Editing a nanobody against an FHA domain-containing protein

The target is an FHA domain-containing protein from Microbacteriaceae: MRLPPAPVSYAIRIGSGDDIPLDVPVLLGRRPTVRGLDSGVAPRLLPVPSPTQEVSGTHLRIEQSGDAAVVTDLRSTNGTVVLRPGAQAVQLRPGESAVVLAGTVVEIGDGNIIEIIAAPIGDRREEGPE

The starting binder is a nanobody: QVQLQESGGGLVQPGGSLRLSCAASGSTSNIYRMGWYRQDPGKGRELVALILSSSTTQYAGSVKGRFTISRDNAKNTVYLEMSSLKPEDTAVYYCNARSWSRRQGKRSFWGQGTQVTVSS

A model of the two together, with the target as the first chain:
């Protein structure tokens, strides 16, 4: 059974690029690949430049789970650093997942910064879970 | 601005031990990781050990089991305890701190280096 698509309430922006919705999970890395997924929803593979190879091949996953954006370090060699609004930066442990909010930035090496963005919701009539 | 002051290097015989210290001063609140790198003559710097603000540690394979990185939060000081030293550990050891804040962006700070020489 395929999960119903969640309302798109989070997106990411890589550098100065366009907003990319988290309607499906995204995998970021120097050469990201899918590992053993058998769901009906394929992740979006987002390669990033890594001239000094600080970015792992498949470095992190970003996905929306309900009302939360979740960043998971996929046991990267050089780490995933998360900077939430108003908080100090934290490097995730290898394999760690962290819930993040809009305005969070994530850095993974070679100057690659990913911003977590909330989509505007102008309608008071909810988009939340059932 | 972060300033790093290393100490503890020196000459030691193979099998010996040394403890390096790195005292951090200045604007240290945004430091999310500190570590030690070393540089052989004619080569680039290589990571030896790092410690995250969560206290998680990581080591280069060549030093696992012989070196221990630790932190004294009250003194803003990171240590590298080196044991079972080998001639191959001879290098200049550099302390490194990495910070990231929205106002100042990502910054990397280095100490001046301390020489470790392992020879009979």
């Amino acid at each position: 059974m395929r999960l119903p698509p969640a309302p798109v309430s989070y997106a990411i922006r890589i550098g100065s690029g366009d907003d990319i919705p988290l309607d499906v999970p995204v995998l970021l890395g120097r050469r990201p690949t899918v590992r053993g997924l058998d769901s009906g929803v394929a992740p979006r593979l987002l390669p990033v430049p890594s001239p000094t190879q600080e970015v792992s091949g498949t470095h992190l996953r970003i996905e929306q789970s309900g009302d939360a954006a979740v960043v998971t370090d996929l046991r990267s060699t050089n780490g995933t650093v998360v900077l939430r609004p108003g908080a100090q930066a934290v490097q995730l442990r290898p394999g760690e997942s962290a819930v993040v909010l809009a305005g969070t930035v994530v850095e993974i090496g070679d100057g690659n910064i990913i911003e977590i963005i909330a989509a505007p919701i102008g309608d008071r009539r909810e988009e939340g879970p059932e | 601005q972060v300033q790093l002051q290393e100490s503890g290097g020196g000459l030691v015989q193979p099998g010996g031990s040394l403890r390096l210290s790195c005292a951090a001063s200045g604007s240290t609140s945004n430091i999310y990781r500190m570590g030690w790198y070393r540089q052989d003559p004619g080569k680039g710097r290589e990571l030896v050990a790092l410690i995250l603000s969560s206290s998680t540690t990581q080591y280069a394979g060549s030093v696992k089991g012989r070196f221990t990185i630790s932190r004294d939060n009250a003194k803003n000081t990171v240590y590298l305890e080196m044991s079972s030293l080998k001639p191959e550990d001879t290098a200049v050891y550099y302390c490194n701190a990495r910070s990231w804040s929205r106002r100042q962006g990502k910054r990397s700070f280095w100490g001046q280096g301390t020489q470790v020489t392992v020879s009979s």

The site centres on target strands carrying Val81, Leu83, Val105, Glu107 and Ile113, and a target loop running from Gln88 to Pro94. Numbering is sequential along each chain rather than by an antibody scheme. All structures and binding effects here are inferred by computation, and none is measured. Each step edits the baseline, the best design so far.

Q: Step 1 is T56Y. The binder's Thr56, in CDR2, lies against target Arg93 and hydrogen-bonds to it. Where is the variant predicted to land relative to the baseline?

A: Far above it. Tyr56 gives up the hydrogen bond but rests against both Arg93 and Pro94. A broad aromatic ring probably suits the flat end of arginine and the ring of proline. T56Y joins the baseline.

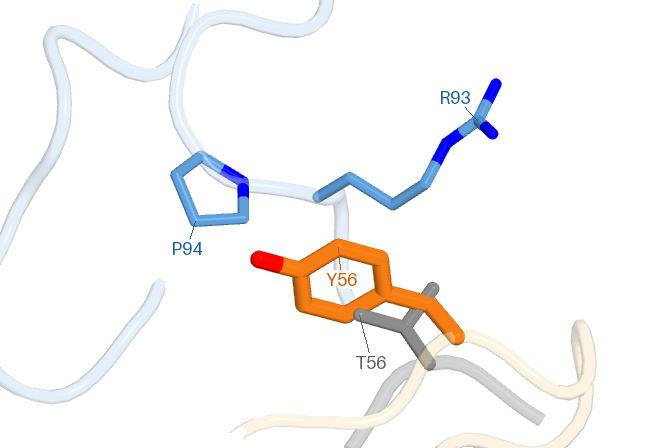
T56Y beside target Arg93 and Pro94, with the old side chain gray, the new one orange and target residues blue. Each close-up shows one of several predicted models, with close polar atoms joined by dashes; some don't hold up in repeat predictions, and the text doesn't count them.

Q: Step 2 is Y56D, replacing the ring that lies on target Arg93 and Pro94. Does it weaken the predicted interaction?

A: Yes, it weakens it. Asp56 forms a salt bridge with Arg93 but loses Pro94. Pairing charges apparently does not repay the lost packing, so Tyr56 stays.

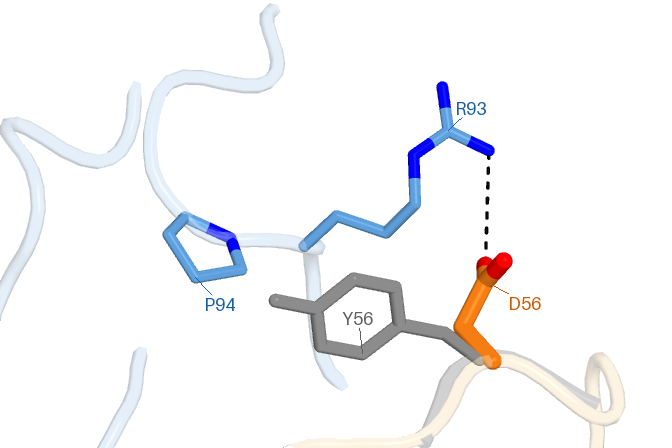
Y56D beside target Arg93 and Pro94.

Q: Step 3 is Y56V, at the same contact with target Arg93 and Pro94. Is the prediction better, worse or a tie?

A: Much worse, and the complex cannot be modelled reliably. Valine is hydrophobic, but probably too short to cover the surface that tyrosine does.

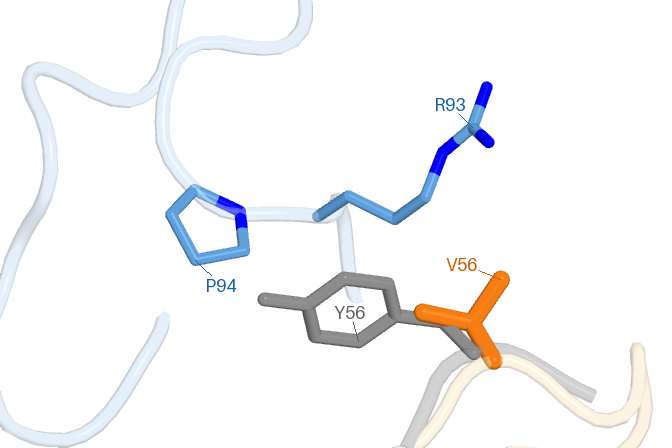
Y56V overlaid on the baseline pose, with target Arg93 and Pro94.

Q: Step 4 is R102Y. The binder's Arg102, in CDR3, rests on target Leu83 and hydrogen-bonds to the backbone of Leu83 and Gly103. How does predicted binding shift, if at all?

A: It shifts downward. Tyr102 lies against Leu83 and Pro85 and keeps a bond to Gly103, but the bond to Leu83 goes. Arginine, flexible and rich in hydrogen-bond donors, may suit this exposed backbone better, and it stays.

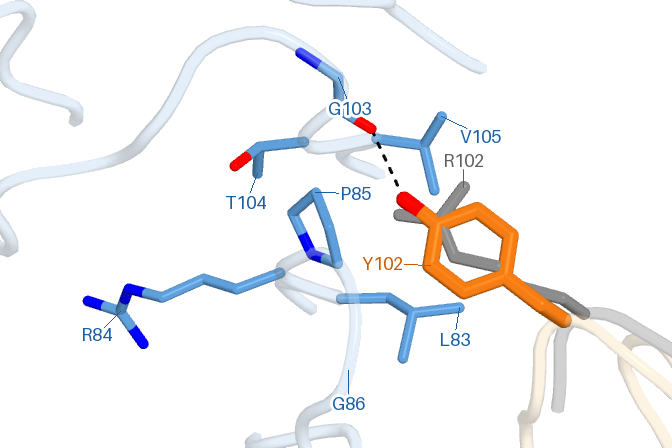
R102Y near target Leu83, Pro85 and Gly103.

Q: Step 5 is S101Y. The binder's Ser101, in CDR3, only grazes target Leu83. Is the variant expected to keep, gain or lose binding?

A: It is likely to lose a great deal, and no dependable pose emerges. The bulky ring may crowd the interface or disturb the loop, though there are no contacts to confirm either.

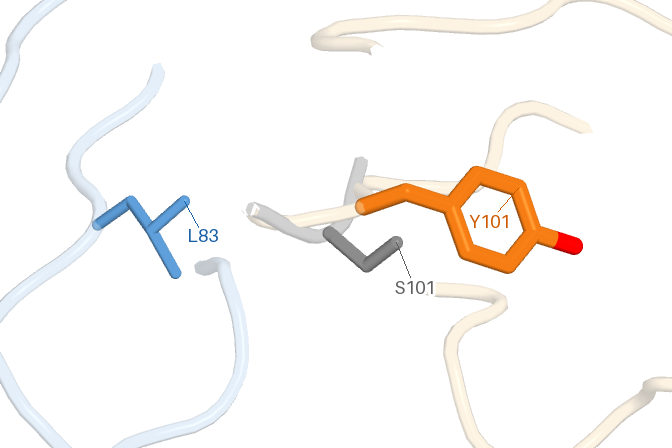
S101Y overlaid on the baseline pose, with target Leu83.

Q: Step 6 is S54D. The binder's Ser54, in CDR2, makes only slight contact with target Arg93. Where does the prediction place this variant?

A: Above the baseline. Asp54 forms a salt bridge with Arg93, which seems to outweigh the like charge of nearby target Glu96. Unlike step 2, this adds the charge pair while keeping the tyrosine. S54D is carried forward.

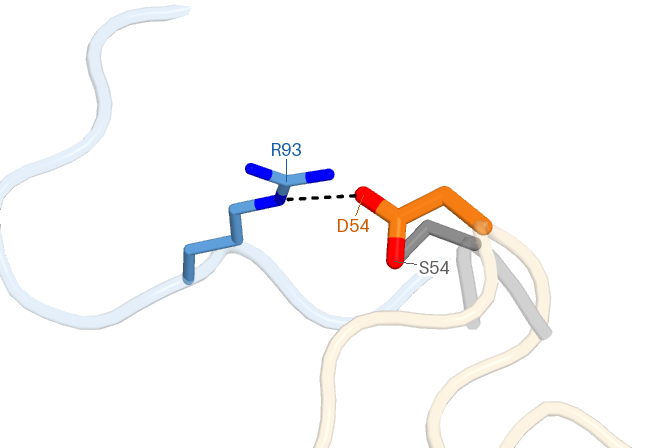
S54D beside target Arg93.

Q: Step 7 combines L52I and R102S. The binder's Leu52, in CDR2, rests on target Gln91, while its Arg102 holds target Leu83 and Gly103. Does the pair weaken the modelled interaction?

A: Yes, severely, and the binder's placement becomes uncertain. Serine lacks arginine's reach and isoleucine differs in shape from leucine, but this step cannot divide the blame. Neither edit is kept.

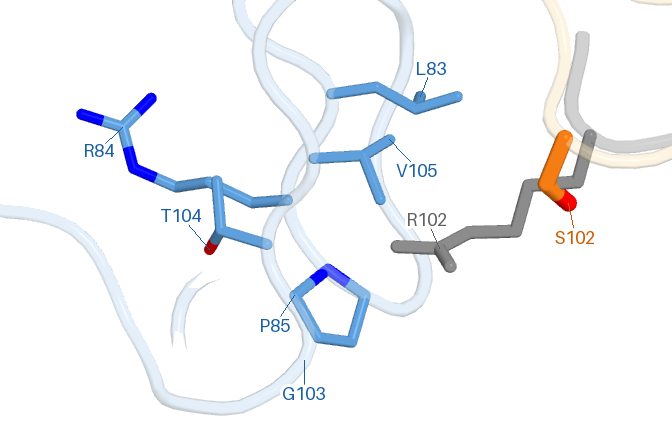
R102S overlaid on the baseline pose, with target Leu83 and Gly103.

Q: Step 8 combines L52S and W100N. The binder's Leu52 touches target Gln91, and its Trp100, in CDR3, covers a patch including target Val81, Leu83, Ala89 and Val105. Is the computed verdict better, worse or a tie?

A: Far worse, with no trustworthy pose. Both edits trade a large hydrophobic side chain for a small polar one, which probably strips away packing. Their separate costs are unknown, and both are dropped.

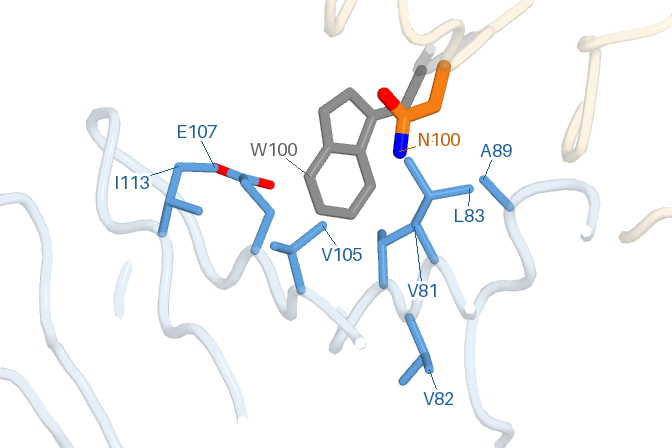
W100N overlaid on the baseline pose, with target Val81, Leu83, Ala89 and Val105.

Q: Step 9 combines S53R and W100F. The binder's Ser53, in CDR2, brushes target Val90, and its Trp100 covers the hydrophobic patch. Which way, if any, does predicted binding move?

A: Upward. Arg53 lies along target Gln88 and hydrogen-bonds to it and to the backbone of Ala89. Phe100 covers target Val81, Leu83, Ala89, Val105, Glu107 and Ile113. Elsewhere, the binder's Lys106 gains a salt bridge with target Glu54, while its Arg102 lets go of Leu83. The new polar contacts, the fit of the smaller ring or both could explain the gain. Both edits enter the baseline.

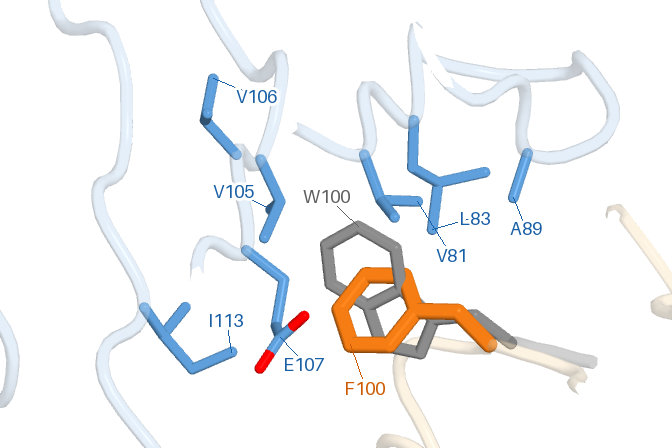
W100F among target Val81, Leu83, Ala89, Val105, Glu107 and Ile113.

Q: Step 10 is F100I, replacing the ring that spans the target patch from Val81 to Ile113. Should we expect binding to be kept, gained or lost?

A: Some is likely to be lost. Ile100 touches only Glu107, and the binder's Arg102 regains its bond to the Leu83 backbone without making up the difference. The patch seems to need the breadth of an aromatic ring, so Phe100 remains.

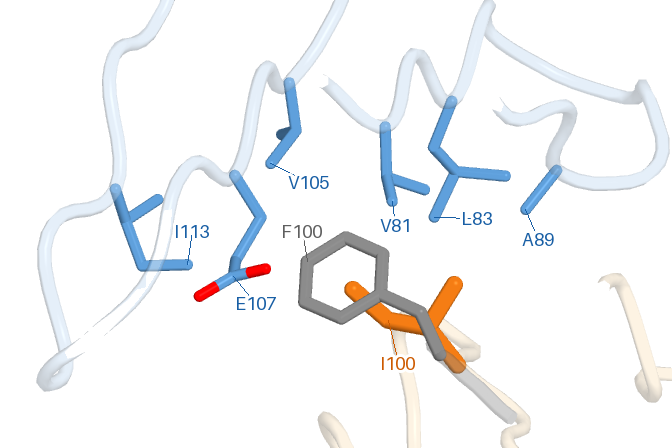
F100I with target Val81, Leu83, Val105, Glu107 and Ile113.

Q: Step 11 is L52G, removing the side chain that rests on target Gln91. Where does this variant fall in the prediction?

A: Far below the baseline. Gly52 has no lasting contact with the target, although the binder's Arg33 now hydrogen-bonds to Gln91. Glycine likely leaves a gap and may also loosen CDR2. Leu52 is retained.

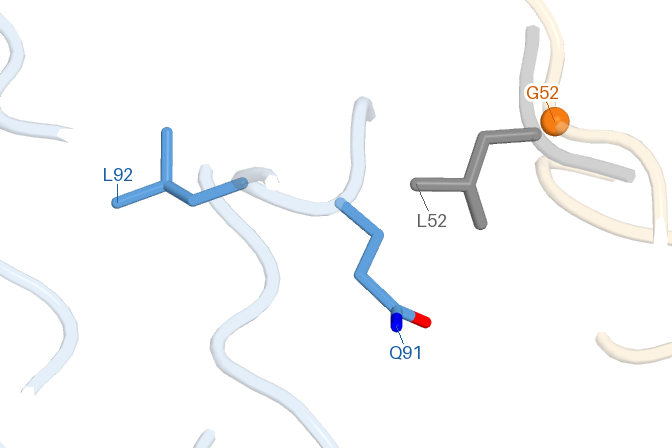
L52G near target Gln91 and Leu92.

Q: Step 12 is S29D. The binder's Ser29, in CDR1, hydrogen-bonds through its backbone to target Gln88. Is the interaction predicted to weaken?

A: No, it is essentially unaffected. Asp29 makes the same backbone bond, which probably explains why the swap matters so little. The baseline keeps Ser29.

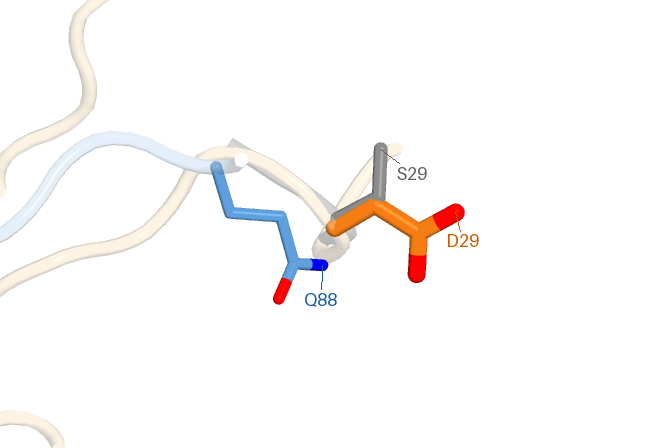
S29D beside target Gln88.

Q: Step 13 combines S29Y and S101G. The binder's Ser29 bonds to target Gln88 by its backbone, and its Ser101 skims target Leu83. Better, worse or tie, by prediction?

A: Worse by a wide margin, without a reliable pose. Tyrosine may crowd CDR1, or glycine may make CDR3 too flexible, but neither edit is tested alone. Both serines stay.

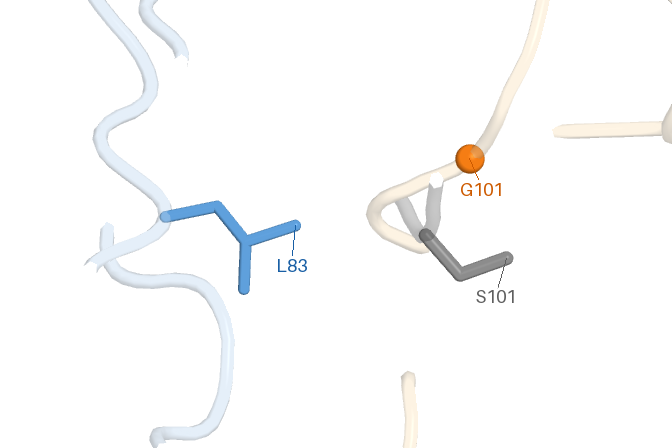
S101G overlaid on the baseline pose, with target Leu83.

Q: Step 14 is L52I alone, changing the shape of the side chain against target Gln91. What happens to modelled binding?

A: It drops steeply, and the binder finds no convincing position. Isoleucine is leucine's size but branches closer to the backbone, so a specific fit probably matters here. This edit could by itself account for step 7, leaving the cost of R102S unknown.

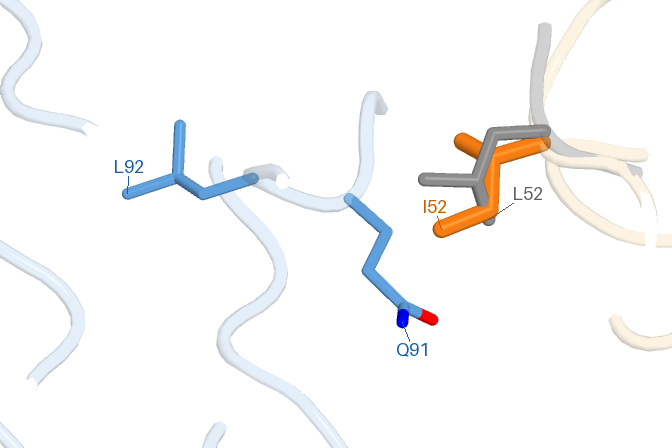
L52I overlaid on the baseline pose, with target Gln91 and Leu92.

Q: Step 15 is L52A, shortening that same contact with target Gln91 to a methyl group. Is binding expected to hold, rise or fall?

A: It is likely to fall. Ala52 makes no consistent target contact, and the binder's Arg33 again bonds to Gln91. The loss is milder than with glycine or isoleucine, perhaps because alanine gives up the packing without unsettling the loop. Leu52 stays.

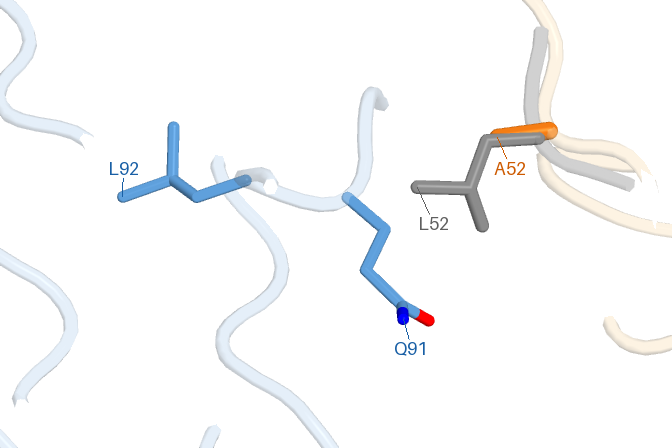
L52A near target Gln91 and Leu92.

Q: Step 16 is Y56R, replacing the tyrosine that lies over target Arg93 and Pro94. Where is it predicted to land against the baseline?

A: Far below it, with no well-defined complex. Arginine removes the aromatic ring and would bring a positive charge next to Arg93, both plausible causes. Tyr56 is kept.

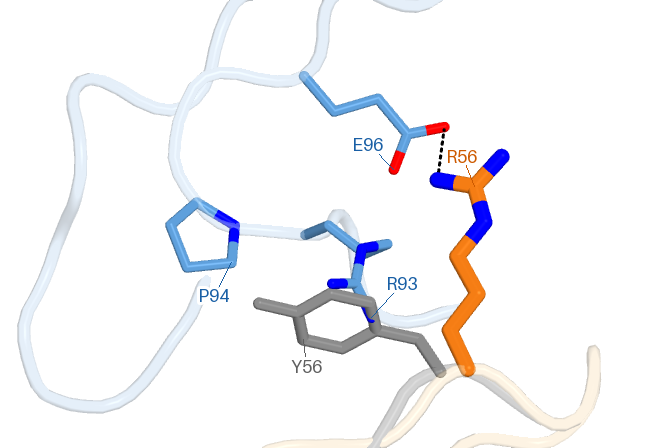
Y56R overlaid on the baseline pose, with target Arg93, Pro94 and Glu96.

The best design overall comes from step 9 and carries S53R, S54D, T56Y and W100F. Its interface is modelled with confidence, and it is predicted to bind far better than the start.

Its sequence is: QVQLQESGGGLVQPGGSLRLSCAASGSTSNIYRMGWYRQDPGKGRELVALILRDSYTQYAGSVKGRFTISRDNAKNTVYLEMSSLKPEDTAVYYCNARSFSRRQGKRSFWGQGTQVTVSS

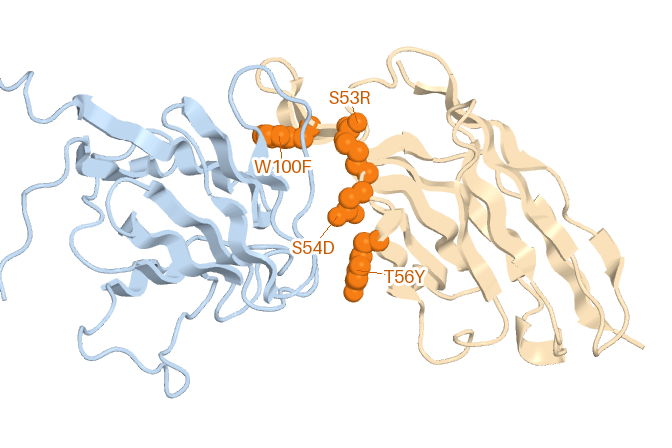
The whole final complex, with the target pale blue, the binder pale orange and side chains that differ from the start as orange spheres.

The predictions favor aromatic rings at two binder positions: Tyr56 over target Arg93 and Pro94, and Phe100 on the hydrophobic patch around target Val81, Leu83 and Val105. They also favor leucine specifically at binder position 52, against target Gln91, which the binder's Tyr32 touches too.

Polar contacts surround this packing. The binder's Asp54 pairs with target Arg93, its Arg102 reaches the backbone of target Gly103, and its Lys106 pairs with target Glu54 and Glu107. Its Arg53 bonds to target Gln88 and Ala89, though its benefit is never separated from that of Phe100. Binder position 29 works through its backbone and accepts serine or aspartate.

On the binder, the predictions argue against small or charged replacements for Tyr56, giving up the ring at 100, shrinking Leu52 or swapping it for isoleucine, and placing tyrosine at 101 or 102.